Q: What surface does this minibinder cover on its target, the translation initiation inhibitor YjgF from Acetobacter?

The target sequence is: MHFLNMVNPAQSQYGAHSSGIGRVEHVSGGLRLTGLRSGAPEGQSMAEQCQEALDHGLAALRAQGLSLSDVTRVVYLIANAAEFHTCAPILRHMFSSIAPSVTLIWVKALPAPHADIEFEFCIEADEQAD

The 84-residue starting binder is: MSKYKIRVRIIQKGDEVEFFIEIDRGLPRPLRQHAIFEAETKEEILKQAKEIAKFFLEIFGLDDEDEGVLKEIEKLIEEEVEKL

Backbone model:
Amino acid sequence: MHFLNMVNPAQSQYGAHSSGIGRVEHVSGGLRLTGLRSGAPEGQSMAEQCQEALDHGLAALRAQGLSLSDVTRVVYLIANAAEFHTCAPILRHMFSSIAPSVTLIWVKALPAPHADIEFEFCIEADEQAD
Amino acid sequence: MSKYKIRVRIIQKGDEVEFFIEIDRGLPRPLRQHAIFEAETKEEILKQAKEIAKFFLEIFGLDDEDEGVLKEIEKLIEEEVEKL
Repeated sequence: MHFLNMVNPAQSQYGAHSSGIGRVEHVSGGLRLTGLRSGAPEGQSMAEQCQEALDHGLAALRAQGLSLSDVTRVVYLIANAAEFHTCAPILRHMFSSIAPSVTLIWVKALPAPHADIEFEFCIEADEQAD
Repeated sequence: MSKYKIRVRIIQKGDEVEFFIEIDRGLPRPLRQHAIFEAETKEEILKQAKEIAKFFLEIFGLDDEDEGVLKEIEKLIEEEVEKL
């Protein structure tokens, strides 16, 4: 990666959350909250990681003056296919009434050691949906 | 069969498969799913897409077999896989 050793303090400040988990990316027509994962995944079940990752996403939304109802798409990066079904009750509770678009990506591994799942929350303008 | 308008599309790019579901329930936003996974054979694609569809319906409370949503999606998946 071309920027492994570069940090933009202004972007880090705008994207910082109490846990240090998550980044804010300004994209054409909206925002993306990325890197939403458990801060300490080792020893956690996938469901525990899922809940913590979503809690970080809620905190990141609040830091932007937004709520879950503003989210138009959720990206799921899934590194543990065998256990993913255990997340269903959490996801149903969180998203069934919001009905964001869903993007599911199965990956061989996430960069964070022991991470089973990671989310992105996307806030897209209606005219640029897709 | 179901009371919803359902569209399914499957696109294969080498070993990468993109799988899309859209369910229009008559609400302001349709339910949309996009999945990206690896598969080499039609049999693998069919199995994975059906499992993903079942999970997606569970999240949004559309997994009731009496409503026939899953069966309709499975039929549409089969039709899309035949085109590959």

A: It covers a strand edge and the helical surface beside it. The binder's third strand forms backbone hydrogen bonds with target Val102, Leu104 and Trp106, while its first helix lies against a largely nonpolar patch that includes target Phe84, Ala88, Leu91 and Ala99. All structures here are predictions, and every change in binding is computed from them rather than measured.

Q: What does I59Y do in the binder's first helix?

A: This candidate underperforms the starting design in silico. Binder Ile59 rests against target Leu91. Tyrosine keeps that contact, reaches target Phe95 and Val102, and hydrogen-bonds to Tyr76, but neighbouring binder Phe60 loses target Ser96. The larger ring may disturb the helix's fit despite its added contacts. The start remains the incumbent, the best design so far.

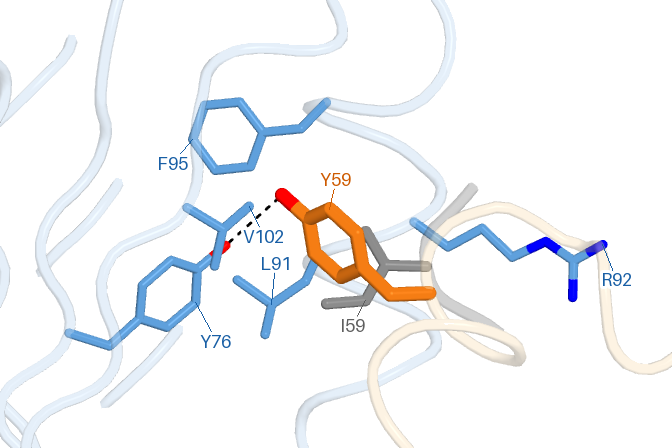
Binder edit I59Y is shown with target Tyr76, Leu91, Phe95 and Val102, with the old side chain gray, the new one orange and target residues blue. Throughout, dashed lines are the polar contacts of just the one model drawn; the description keeps to bonds found in a majority of the models.

Q: How does F55W, a turn earlier in that helix, fare?

A: It is a poorer predicted binder and is dropped. Binder Phe55 sits against target Phe84, Ala88 and Leu91, whereas tryptophan meets Phe84 and His85. The fused rings probably fit this patch less well than a single six-membered ring.

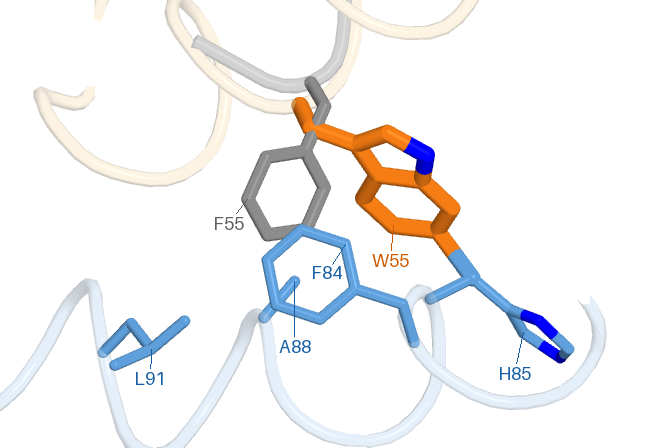
Binder edit F55W appears with target Phe84, His85, Ala88 and Leu91.

Q: What about R25W, in a binder loop?

A: The candidate is predicted to bind far more weakly, so arginine stays. Binder Arg25 only grazes target Ala99, and tryptophan finds no lasting contact with the target. The contacts do not explain so large a loss.

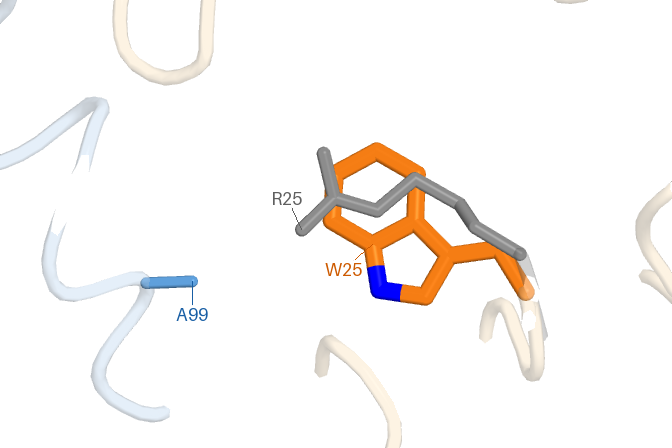
Binder edit R25W is drawn with target Ala99.

Q: Back in the first helix, what comes of I52Y?

A: It underperforms by a wide margin in silico and is discarded. Either side chain touches target Trp106, but the surroundings rearrange. Binder Phe55 loses target Ala88 and Leu91, binder Leu31 loses target Ala99, and binder Ile59 picks up target Phe84 and Ala88. This suggests that making room for tyrosine shifts the helix across the target.

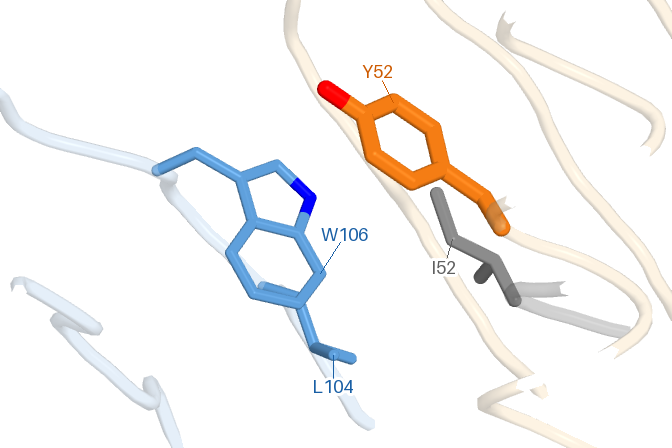
Binder edit I52Y is shown alongside target Leu104 and Trp106.

Q: What happens with F55H?

A: Predicted binding is weaker, and the incumbent stands. Histidine keeps phenylalanine's contact with target Phe84 but exchanges Ala88 and Leu91 for His85 and Trp106. Its smaller, more polar ring is plausibly a poorer match for this hydrophobic surface.

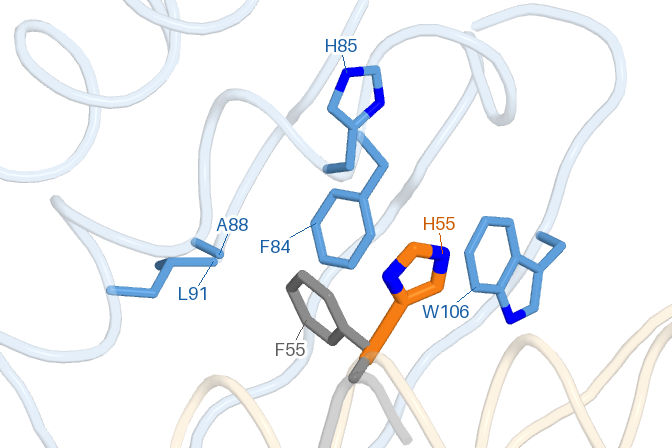
Binder edit F55H appears with target Phe84, His85, Ala88, Leu91 and Trp106.

Q: And F55S at the same position?

A: That candidate is a far poorer predicted binder and is set aside. Where phenylalanine covers target Phe84, Ala88 and Leu91, serine merely brushes Phe84 and Trp106. Binder Gln33 and Ile59 gain contact with target Leu104 and Phe84, respectively, but binder Leu31 and Phe60 both lose target Ala99, and Phe60 also leaves target Ser96. Removing the ring seems to unsettle distant parts of the interface.

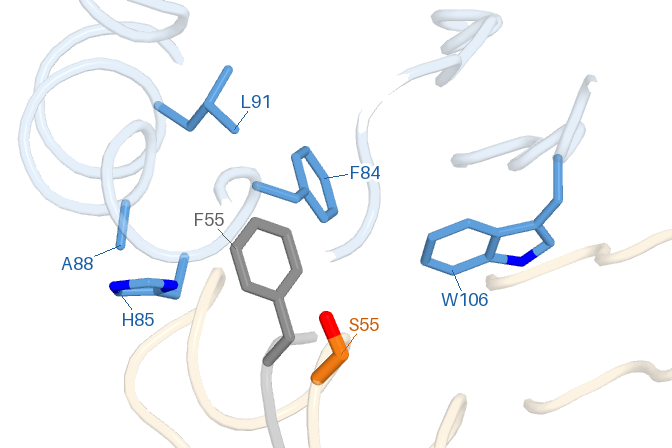
Binder edit F55S is drawn with target Phe84, Ala88, Leu91 and Trp106.

Q: How does F55Q compare with the incumbent?

A: It is predicted to bind much more weakly, so binder Phe55 stays. Glutamine gives up the ring's contacts, instead touching target Trp106 and hydrogen-bonding to the backbone of target Ala81. The gains and losses elsewhere match those with serine. A hydrogen bond apparently cannot replace the nonpolar surface that the ring buries.

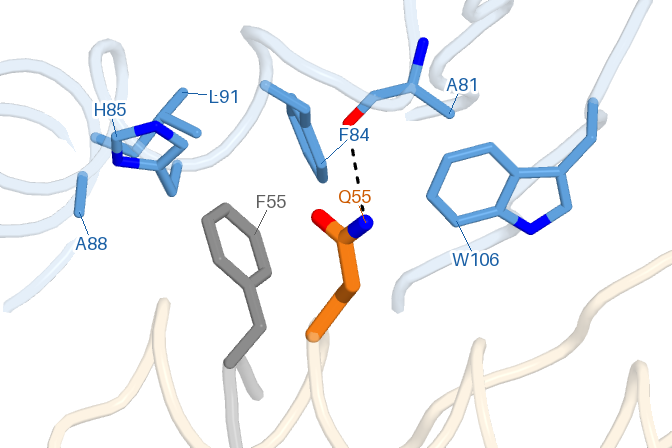
Binder edit F55Q is shown with target Ala81, Phe84, Ala88, Leu91 and Trp106.

Q: What does Q33L do on the binder's third strand?

A: It outperforms the incumbent in silico. Binder Gln33 hardly reaches target Val102 and Leu104, while leucine settles against both. These target residues already pair with the binder's backbone, so leucine probably helps by adding hydrophobic packing beside those hydrogen bonds. Q33L is carried forward in the new incumbent.

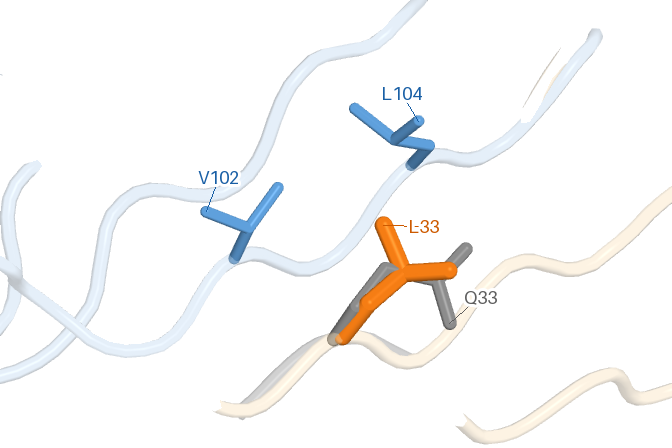
Binder edit Q33L appears with target Val102 and Leu104.

Q: On that background, what is the effect of E58D in the first helix?

A: Predicted binding is about the same, and the edit is not kept. In the incumbent, binder Glu58 lies against target Ala88. The shorter aspartate instead makes a salt bridge and a backbone hydrogen bond with target Arg92, and binder Phe55 gains target Leu104. However, binder Asp63 loses its own salt bridge to that arginine, so one charge pair may simply replace another.

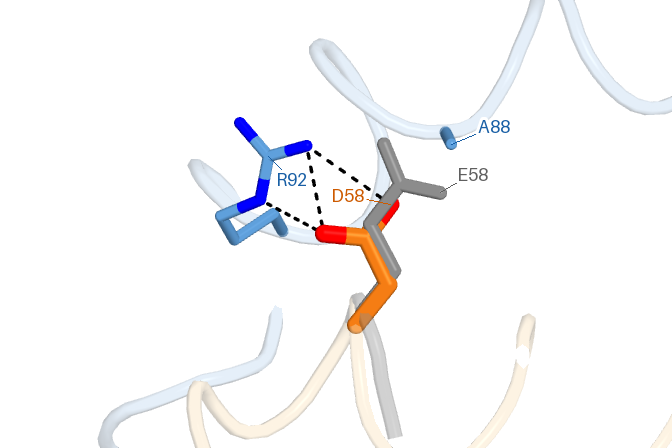
Binder edit E58D is drawn with target Ala88 and Arg92.

Q: Further along that helix, how does F60W do?

A: The candidate underperforms heavily in silico and is dropped. Binder Phe60 contacts target Ser96, Ala99, Pro100 and Val102. Tryptophan trades Val102 for target Phe95, and binder Leu33 also loses target Val102. The extra bulk may push the binder away from that part of the strand.

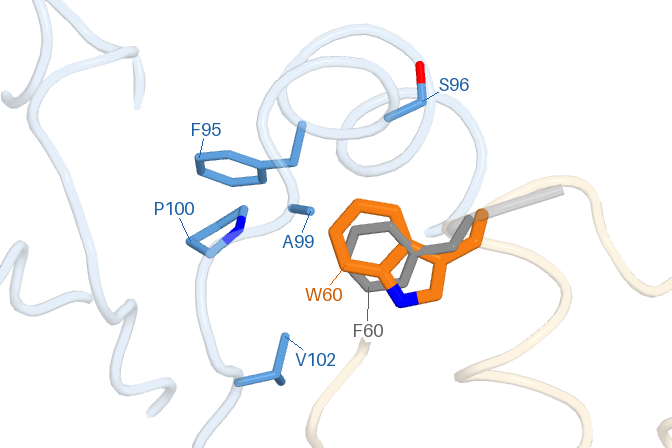
Binder edit F60W is shown with target Phe95, Ser96, Ala99, Pro100 and Val102.

Q: What about R32S, on the third strand?

A: It comes out roughly level in silico, leaving the incumbent in place. Serine preserves binder Arg32's backbone hydrogen bond with target Val102 and adds contact with target Ser101, while binder Phe55 gains target Leu104. Strand pairing uses main-chain atoms, which may explain why such a different side chain is tolerated.

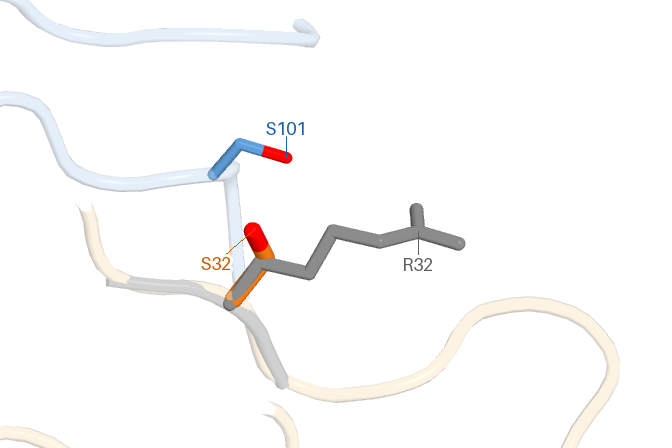
Binder edit R32S appears with target Ser101.

Q: And I36L, on the same strand?

A: Predicted binding hardly changes, so isoleucine stays. Both residues form backbone hydrogen bonds with target Leu104 and Trp106 and lean on Ile105. Elsewhere, binder Phe55 gains target Leu104 as binder Leu33 loses target Val102. The position seems to accept either branching pattern.

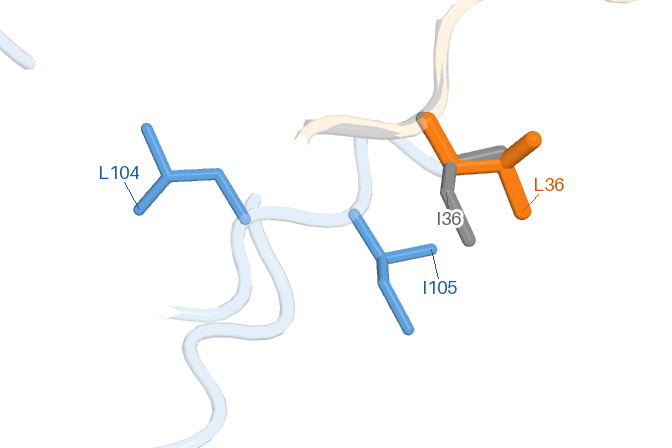
Binder edit I36L is drawn with target Leu104 and Ile105.

Q: What follows from L33F?

A: This is a much poorer predicted binder, and leucine is retained. Binder Leu33 spans target Val102 and Leu104, but phenylalanine touches only Val102. Binder Phe56 takes up target Leu104, and binder Phe60 loses target Ser96. Both side chains are hydrophobic, so the ring's size or shape is the likely problem.

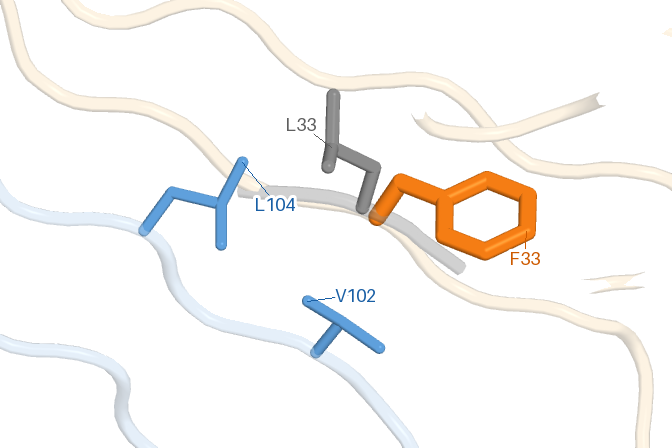
Binder edit L33F is shown alongside target Val102 and Leu104.

Q: How does the binder loop edit R29K fare?

A: It is about even with the incumbent in silico and is not adopted. Binder Arg29 hydrogen-bonds to the backbone of target Ala99 and forms a salt bridge with target Glu127, whereas lysine only skims target Thr72. Those polar links may contribute little overall, perhaps because water competes for them.

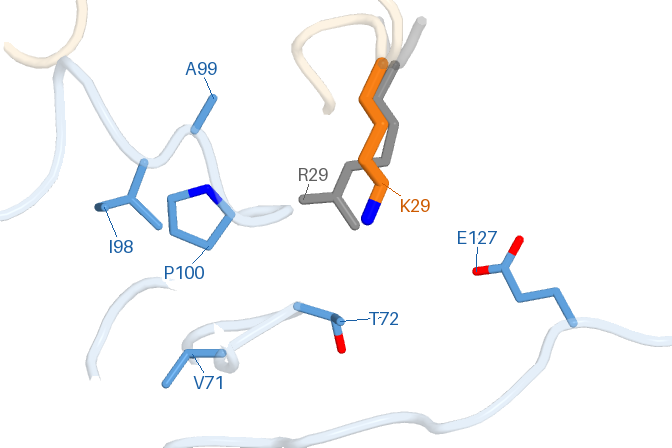
Binder edit R29K appears with target Thr72, Ala99 and Glu127.

Q: What does F60M do in the first helix?

A: The candidate is predicted to bind more tightly and becomes the incumbent, carrying both Q33L and F60M. Methionine keeps target Ala99 but gives up phenylalanine's contacts with Ser96, Pro100 and Val102. Meanwhile, binder Ile59 gains target Ala88 and Val102. A slimmer, flexible side chain may let its neighbour settle closer, which would also fit the loss with bulky tryptophan.

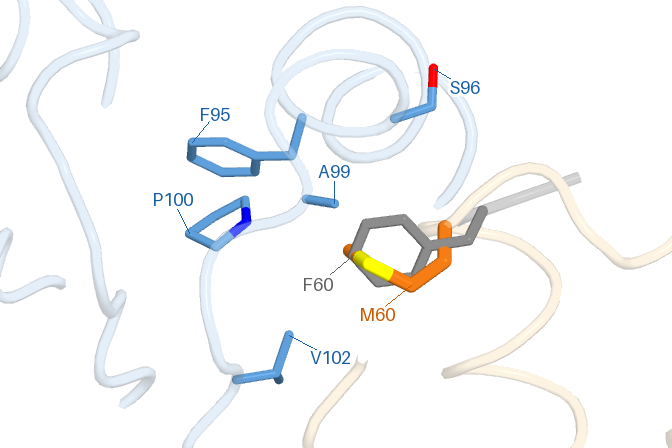
Binder edit F60M is drawn with target Ser96, Ala99, Pro100 and Val102.

Q: With those edits in place, what about F55Y?

A: Predicted binding is essentially unchanged, so phenylalanine stays. Tyrosine keeps target Phe84 and swaps Ala88 and Leu91 for His85 and Trp106, while binder Ile59 trades target Ala88 and Val102 for Tyr76. Histidine at binder position 55 has the same partners yet underperforms in silico, albeit on the starting background. Contacts alone do not separate them, but a phenyl-sized ring may be what matters.

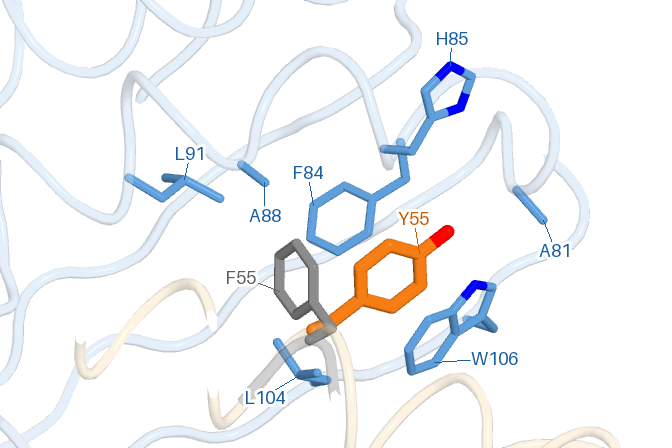
Binder edit F55Y is shown with target Phe84, His85, Ala88, Leu91 and Trp106.

Q: Where does that leave the design?

A: The best overall carries Q33L and F60M. It is a far better predicted binder than the start, and its interface is modelled with confidence.

Its sequence is: MSKYKIRVRIIQKGDEVEFFIEIDRGLPRPLRLHAIFEAETKEEILKQAKEIAKFFLEIMGLDDEDEGVLKEIEKLIEEEVEKL

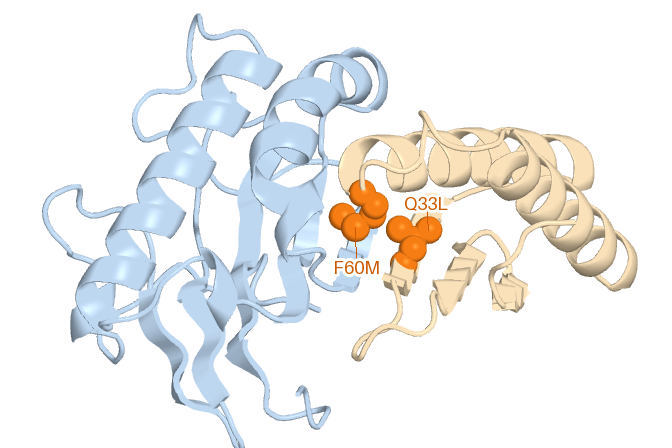
The whole final complex shows the target in pale blue and the binder in pale orange, with binder Leu33 and Met60 as orange spheres.

Q: What does this target want from a binder?

A: The predictions favor a paired strand flanked by closely fitted hydrophobic side chains. Binder positions 32, 34 and 36 supply backbone hydrogen bonds to target Val102, Leu104 and Trp106, and leucine suits binder position 33, against target Val102 and Leu104.

Along the binder's helix, they favor isoleucine at 52 against target Trp106, phenylalanine or tyrosine at 55 against target Phe84, isoleucine at 59 against target Leu91, and methionine at 60 against target Ala99. The charged binder positions 29, 32 and 58 tolerate the edits tried, though binder Arg25 should not become tryptophan.

They argue against enlarging binder positions 33, 52 or 59 to aromatic rings, placing tryptophan at 55 or 60, and putting histidine, serine or glutamine at 55. On this surface, fit appears to matter more than bulk or added contacts.